Side-chain chemistry of a minibinder against a DUF192 protein

Exposed aromatic and aliphatic side chains bordered by arginine pose a double problem: a binder must shield the nonpolar surface from water while leaving the charged groups solvated or paired. The site considered here, on a DUF192 domain-containing protein from Betaproteobacteria, is of this kind. All structures and outcomes below are model predictions, and none comes from experiment.

Target sequence: MSGDHANWRQVLGLNVRLARHFWTRLVGLLGRSAIGHDEALLLMPCSNVHTFFMRFPIDVVFLSKDGQILAIHPAVRPWRASAARHAHACLEMASGRARLAGLMVGQCIPELAAAQLVRS

Starting minibinder, 65 residues in three helices: SEDEEEARRLLRKAMAMLREEQEKIRASPDPDSASNKLTFRMRSQTLRQFEDDPPSLEALKALLA

Here is the predicted structure of the unmutated complex.
């Protein structure tokens, strides 16, 4: 009921939550035992992520500042790290969900562009 | 206090898990791959962060739950 509800967007059937601060990013998804089918976490700014202490795999999607998908890393296992050159944000979701949502490298998601998300 | 003792115990456990995962990379068939190098570097950074600015008890419980 807190500010979490105020910091999310519904995009492509996903309920996307923003994580802007380094420590919020460290504990956000990692403080969870599961991620919902329609739940996603957007880390911004971000070009590197890790899955340390996680107990399940996730799909990781790297975005440019303009919301263009630069890389999709499906089913990243716990205790790993991923990165994408030139990424400005990272979208984390349930394993397999990126494929089900039809996400493709090169696709633009304007709702997730940095200009749309930096407004408070 | 009991909370302080629990936080120290959980921190030791979390750091031990990170060190164990580092050893798995060293023993892997491809320890010098770009993915393994990145993972090793980020685990090392996380270990240093835990030493310099340990997570709170609440954060440690979430990480290890």
């Amino acid at each position: 009921m807190s500010g979490d509800h105020a910091n999310w967007r519904q995009v492509l059937g996903l309920n996307v939550r923003l994580a802007r601060h380094f420590w919020t990013r460290l504990v956000g998804l990692l403080g969870r035992s599961a991620i919902g089918h329609d739940e996603a976490l957007l880390l911004m700014p971000c070009s590197n992520v890790h899955t340390f202490f996680m107990r399940f795999p996730i799909d990781v999607v790297f975005l440019s500042k303009d919301g263009q998908i630069l890389a999709i890393h499906p089913a990243v296992r716990p205790w790993r790290a991923s990165a994408a050159r030139h990424a400005h944000a990272c979208l984390e979701m349930a394993s397999g969900r990126a494929r089900l949502a039809g996400l493709m490298v090169g696709q633009c998601i304007p709702e997730l562009a940095a200009a749309q998300l930096v407004r408070s | 206090s009991e909370d302080e003792e629990e936080a120290r115990r959980l921190l030791r456990k979390a750091m031990a898990m990170l060190r164990e995962e580092q050893e798995k990379i060293r023993a892997s068939p491809d320890p010098d791959s770009a993915s393994n190098k990145l993972t090793f570097r980020m685990r090392s950074q996380t270990l240093r962060q835990f030493e310099d600015d340990p997570p709170s008890l609440e954060a440690l419980k979430a990480l290890l739950a």

Helix 1 of the binder lies against target F52, F53 and W79, helix 2 runs from target residues 79–83 toward F52 and F53, and helix 3 meets target L30 and F53. Each trial alters the parent, the best design so far, and its replacements are carried forward only if the variant is predicted to be better. Replacements always refer to the binder.

1. S35D and R41A alter helix 2, where S35 hydrogen-bonds to target R80 and R41 has no lasting partner. Their predicted effect is to weaken binding greatly. The variant cannot be placed reliably on the target, so the contacts do not reveal which replacement is responsible.

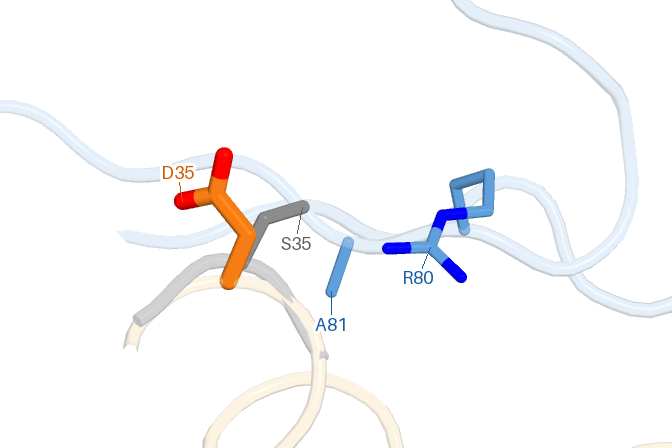
S35D overlaid on the parent's pose near target R80 and A81, with the old side chain gray, the new one orange and target residues blue. In every panel, a dashed line is a polar contact in that particular model; the text goes by what most predictions agree on, which may be fewer bonds.

2. N36D changes a hydrogen-bond partner of target R80, and F50W enlarges a ring resting on target F53. In the modelled complex, the pair is roughly affinity-neutral and is not kept. D36 forms a salt bridge with R80 and W50 still meets F53, but binder R43 loses both its hydrogen bond to the target W79 backbone and its proximity to R80. Gains and losses may cancel.

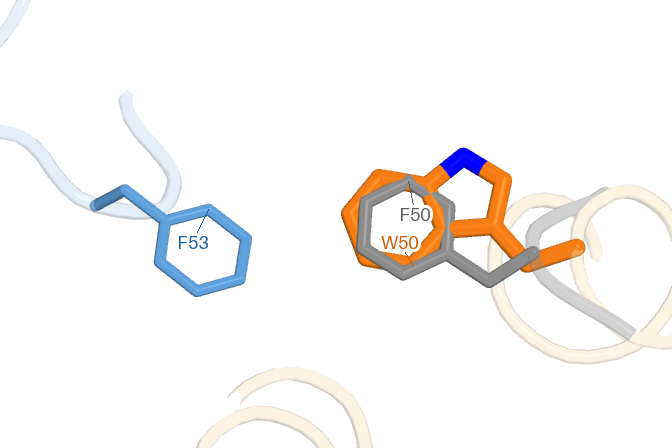
F50W beside target F53.

3. A14I, M17F and L38F enlarge residues that touch, respectively, target F53, F53 and W79, and the A81–A83 strand. The prediction classes this variant as strongly affinity-reducing. No dependable complex emerges, perhaps because these already packed positions cannot take so much added bulk together.

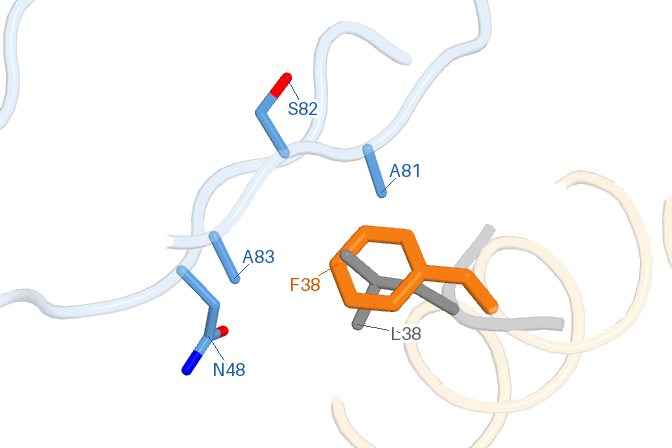
L38F with target N48, A81, S82 and A83.

4. M42N replaces a methionine nestled among target N48, V49, H50, F52 and A81, while A65Q alters the terminal residue, whose backbone hydrogen-bonds to target R55. What they do to computed binding is weaken it severely, leaving the binding mode uncertain. A short polar amide is plausibly a poor substitute for methionine in this hollow, though M42N is not tested alone.

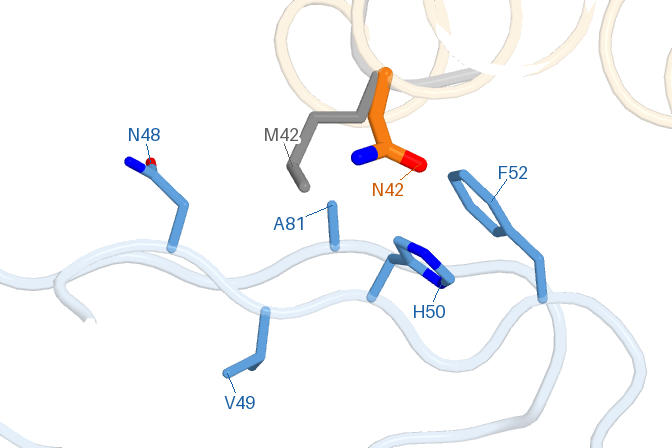
M42N overlaid on the parent's pose among target N48, V49, H50, F52 and A81.

5. Q49W changes a helix 2 residue with no persistent contact, and A62L a helix 3 residue that grazes target L30 and G31. For the modelled complex, this is a strongly affinity-reducing change. No clear arrangement is found, and crowding by either larger side chain is only a conjecture.

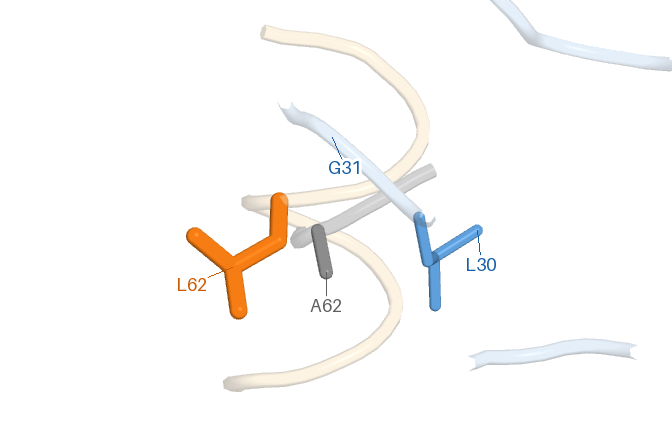
A62L near target L30 and G31.

6. S56P alters a loop residue without a regular partner, and L63M a helix 3 leucine lying against target L30 and F53. The predicted classification is affinity-enhancing, and the variant becomes the parent. P56 rests on target W23, and M63 reaches target L26 instead of L30 while keeping F53, which binder L64 releases. Proline may stiffen the loop while offering its ring to the indole, and flexible methionine may fit the target helix better.

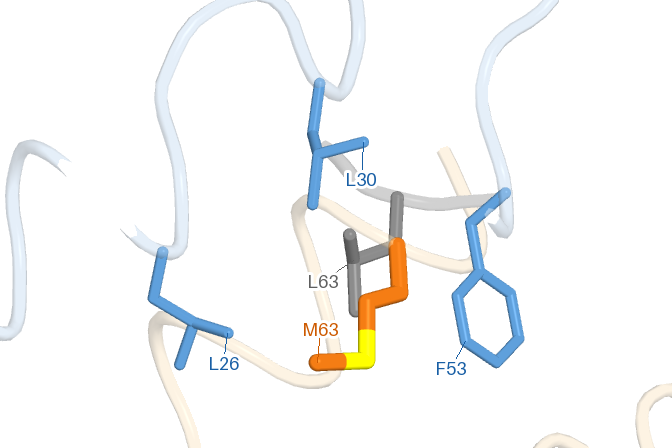
L63M with target L26, L30 and F53.

7. M17A shortens a helix 1 side chain spanning target F53 and W79, and S35D again changes a partner of target R80. Their expected effect on binding is to weaken it sharply. The complex is poorly defined; loss of methionine's cover over the aromatic rings is a reasonable but unisolated cause.

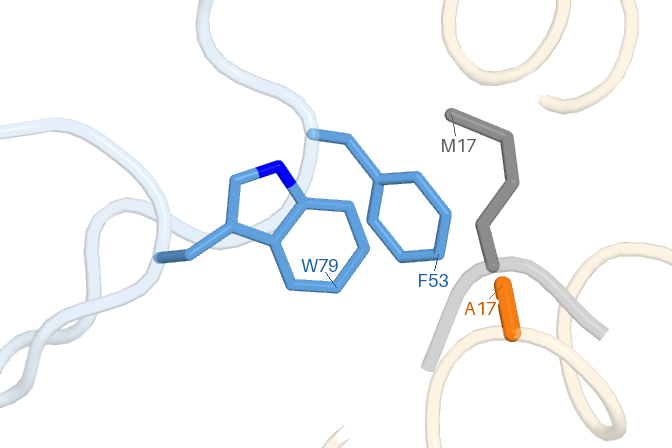
M17A beside target F53 and W79.

8. M17A, at the same aromatic contact, now accompanies R41A, which has no settled partner, and Q49E, where glutamine brushes target F22. In the computed complex, the combination is strongly affinity-reducing. A17 scarcely reaches F53 and W79, E49 leaves F22, and hydrogen bonds from binder N36 and A62 to target R80 and G31 disappear. New packing elsewhere on target F22 and W23 apparently cannot compensate. Suspicion again falls on M17A, without proof.

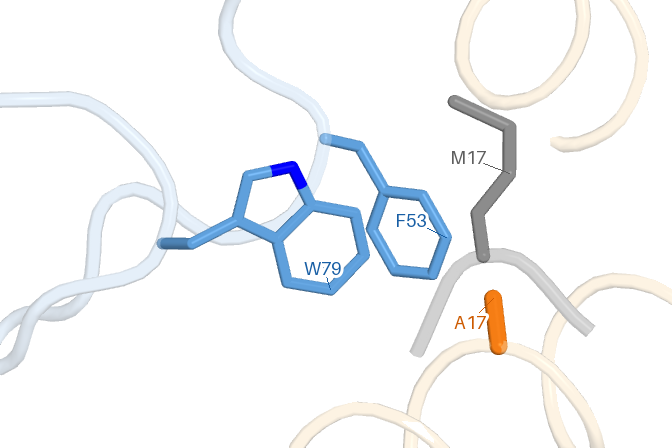
M17A with target F53 and W79.

9. R43Y replaces a helix 2 arginine that contacts target F52 and W79 but lies near the like charge of target R80. In helix 3, A59I alters a residue grazing target V27, and A62I one that touches target L30 and shares a backbone hydrogen bond with G31. The variant is predicted to be affinity-enhancing and becomes the parent. Y43 keeps the packing and the hydrogen bond to the W79 backbone, I59 covers target W23, L26 and V27, and I62 retains L30 without the G31 bond. Binder L64 regains target F53 as binder F50 leaves it. Relief of charge repulsion may contribute, although the replacements cannot be separated.

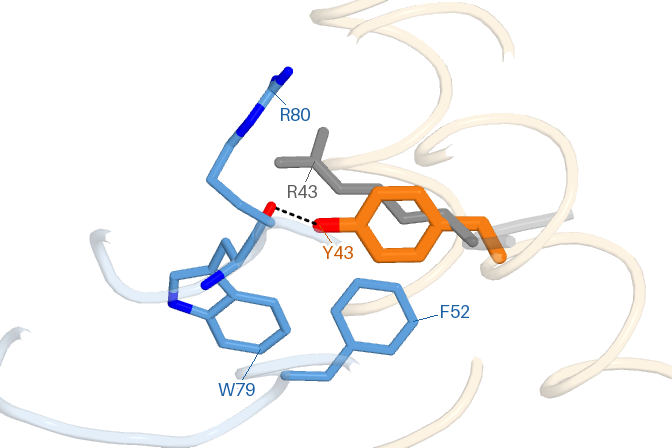
R43Y with target F52, W79 and R80.

10. A14L, S35Q and A65S change residues that meet target F53, R80 and, through the backbone, R55. What they do to predicted binding is weaken it greatly, and no trustworthy placement results. As in trial 3, binder position 14 grows, which suggests little spare room beside F53.

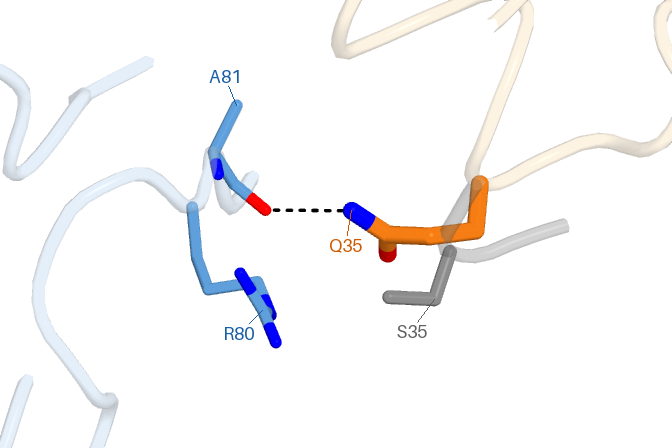
S35Q near target R80 and A81.

11. I25P changes a helix 1 residue that skims target R80, while M63L and L64V alter neighbours resting on target F53. For the modelled complex, the set is strongly affinity-reducing, with no settled binding mode. Proline lacks the amide hydrogen that a helix uses and may distort helix 1. Leucine at 63 is tolerated in the starting design, making it a less likely sole cause.

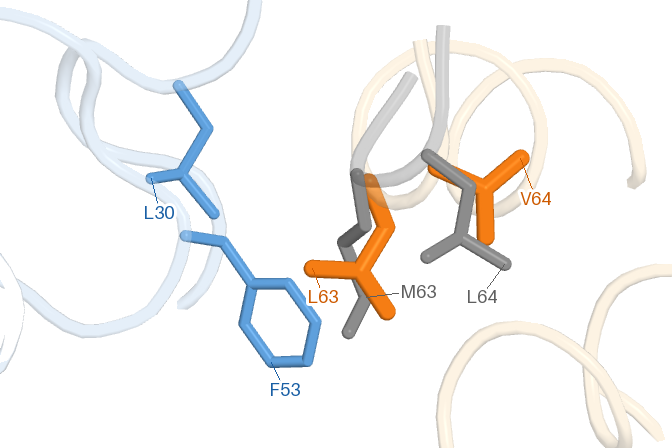
M63L and L64V with target L30 and F53.

12. P56I replaces the loop proline on target W23, and E58L a helix 3 glutamate with no stable contact. The computed classification is strongly affinity-reducing. The interface is unresolved, but losing proline's restraint or a surface charge could unsettle the start of helix 3.

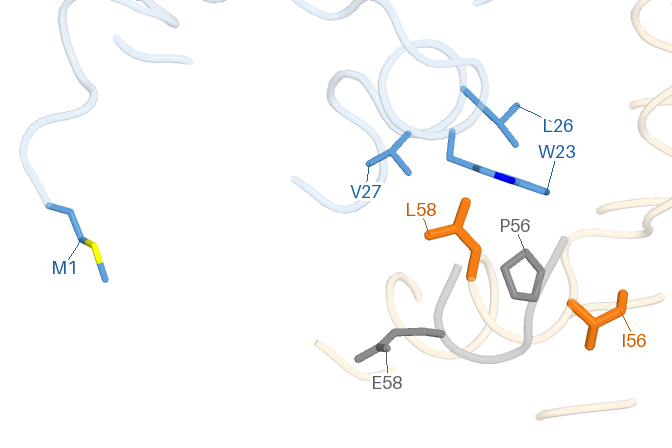
P56I and E58L near target W23, L26 and V27.

13. T46I alters a threonine against target F52, and Q49V a nearby glutamine without a consistent partner. Their predicted effect is a large weakening of binding. No reliable complex is obtained; isoleucine might crowd F52, and valine is less suited to a helix than glutamine.

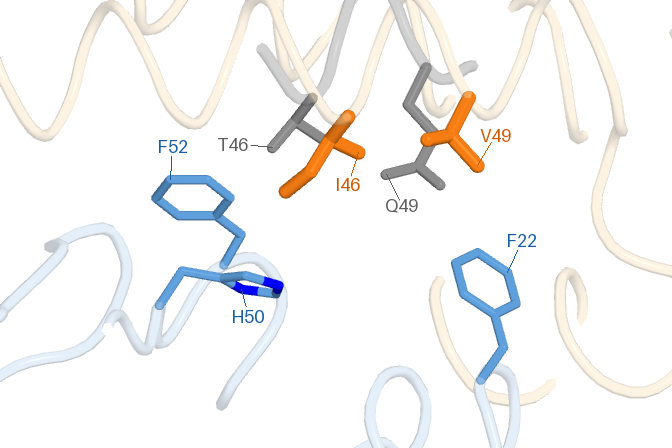
T46I and Q49V with target F22, H50 and F52.

14. S35D revisits the serine bonded to target R80, and I59A removes the isoleucine covering target W23, L26 and V27. In the modelled complex, the pair is affinity-enhancing and enters the parent. D35 forms a salt bridge with R80. Although A59 only grazes V27, binder I62 now reaches V27 and binder M63 regains L26. Charge pairing and a reseated helix 3 may both help. S35D is therefore not harmful in every setting, and trials 1 and 7 may reflect its companions or the earlier parents.

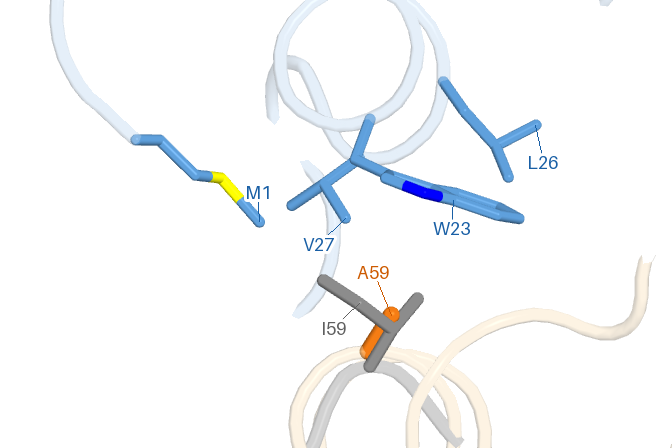
I59A near target W23, L26 and V27.

15. T39W replaces a threonine hydrogen-bonded to target R80 and the A81 backbone, and Y43F a tyrosine that lies on target F52 and W79 and bonds to the latter's backbone. The prediction classes the pair as strongly affinity-reducing, with no credible docking. Both hydroxyl groups are removed, and tryptophan may be too large for so close an approach to the target backbone.

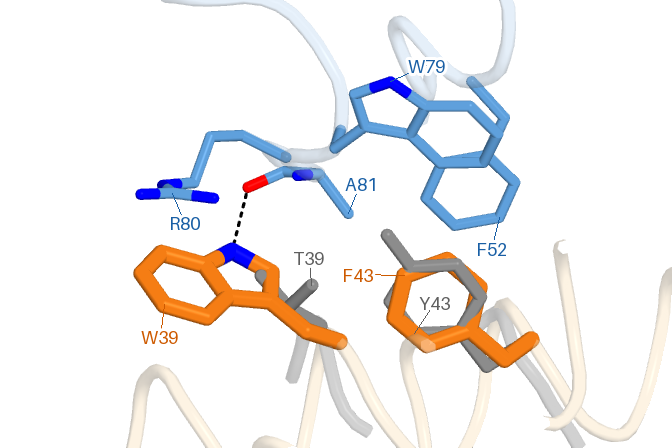
T39W and Y43F with target F52, W79, R80 and A81.

16. A59L enlarges the alanine skimming target V27, and I62V trims the isoleucine on target V27 and L30. What they do to computed binding is weaken it. L59 reaches target W23 and binder F50 regains target F53, but V62 keeps only L30 and binder M63 loses target L26. M63 also lacks that contact with isoleucine at 59, so bulk there may shift helix 3.

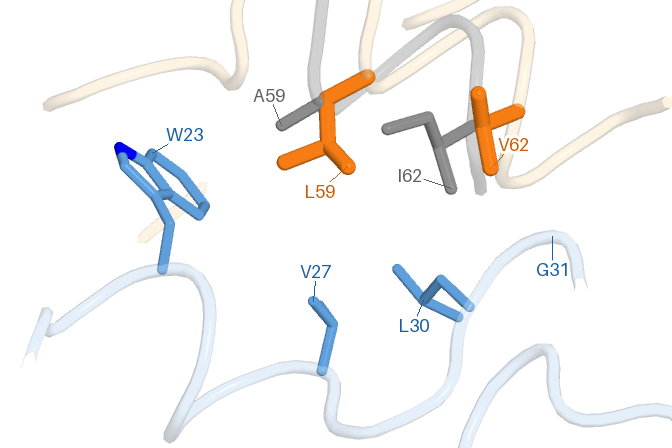
A59L and I62V with target W23, V27, L30 and G31.

17. D35I replaces the aspartate paired with target R80, and Y43D the tyrosine on target F52 and W79. For the predicted complex, this is a strongly affinity-reducing change, and the geometry becomes uncertain. Isoleucine cannot form the salt bridge, and a carboxylate is probably costly to bury against aromatic rings.

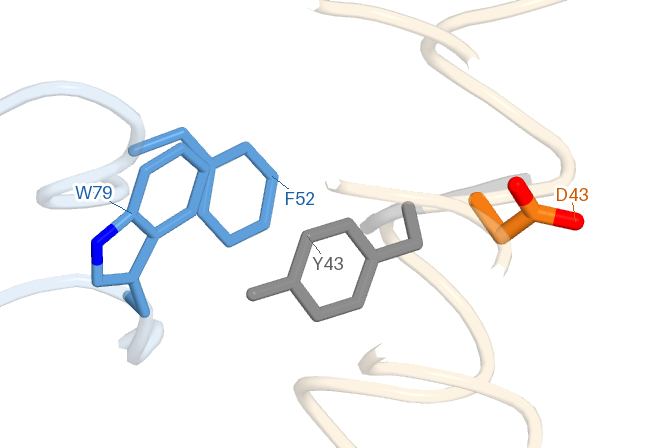
Y43D overlaid on the parent's pose beside target F52 and W79.

18. E21W, Y43K and M63G alter a residue in each helix, touching target W79, F52 and W79, and L26 and F53, respectively. The predicted classification is strongly affinity-reducing, with no well-defined complex. Lysine restores positive charge near target R80, glycine removes packing and destabilizes helices, and tryptophan may crowd W79; any of these could contribute.

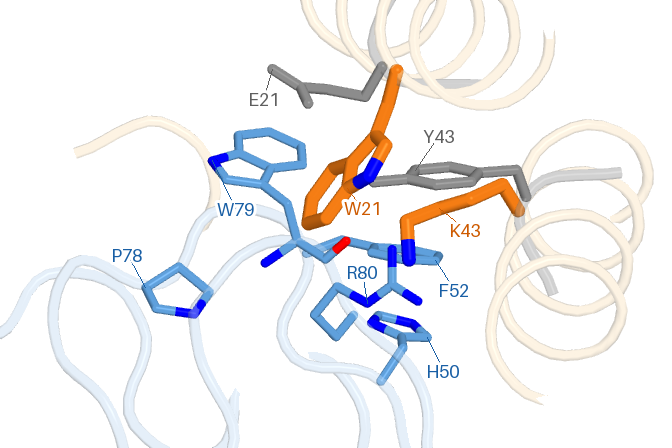
E21W and Y43K overlaid on the parent's pose near target F52, W79 and R80.

19. D35Q and N36W replace residues that hold target R80 by a salt bridge and a hydrogen bond. Their expected effect on binding is to weaken it. Q35 bonds instead to the target A81 backbone, W36 finds no lasting partner, and binder T39 loses its hold on R80 and A81. Added packing on target V49 and L30 seems insufficient to offset this dismantled polar network.

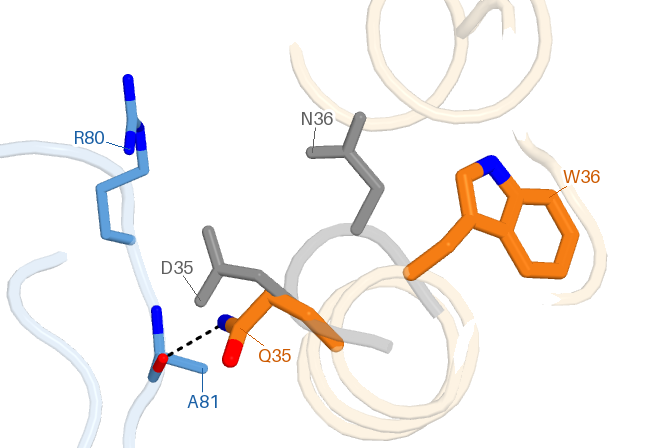
D35Q and N36W with target R80 and A81.

The best design is the variant from trial 14. It carries S35D, R43Y, S56P, A62I and L63M, with position 59 returned to alanine, and is predicted to bind far better than the start, through a confidently modelled interface.

Final sequence: SEDEEEARRLLRKAMAMLREEQEKIRASPDPDSADNKLTFRMYSQTLRQFEDDPPPLEALKIMLA

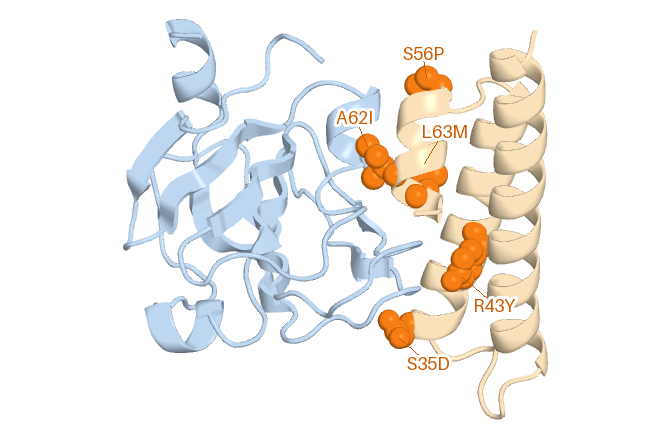
The whole final complex, with the target pale blue, the binder pale orange and side chains that differ from the start as orange spheres.

The predictions favor a binder that covers target F52, F53 and W79 with closely fitted, largely nonpolar side chains: a small A14, flexible M17, L18, T46, M63 and L64, with E21 alongside W79. Binder L38 and M42 supply aliphatic packing against the target strands, and Y43 combines an uncharged ring with a hydrogen bond to the target backbone. Around target R80, the preference is for compact polar partners, namely an acidic D35 supported by N36 and T39. Along target W23–L30, it is for proline at binder position 56 and hydrophobic I62 and M63, with position 59 left small.

The predictions disfavor variants with added bulk at binder positions 14 or 39, short replacements for M17 or M42, charge at 43, loss of the R80 partners, or proline or glycine within the helices. Because every trial combines replacements, these preferences are inferences from combinations, and the same replacement can fare differently in different company.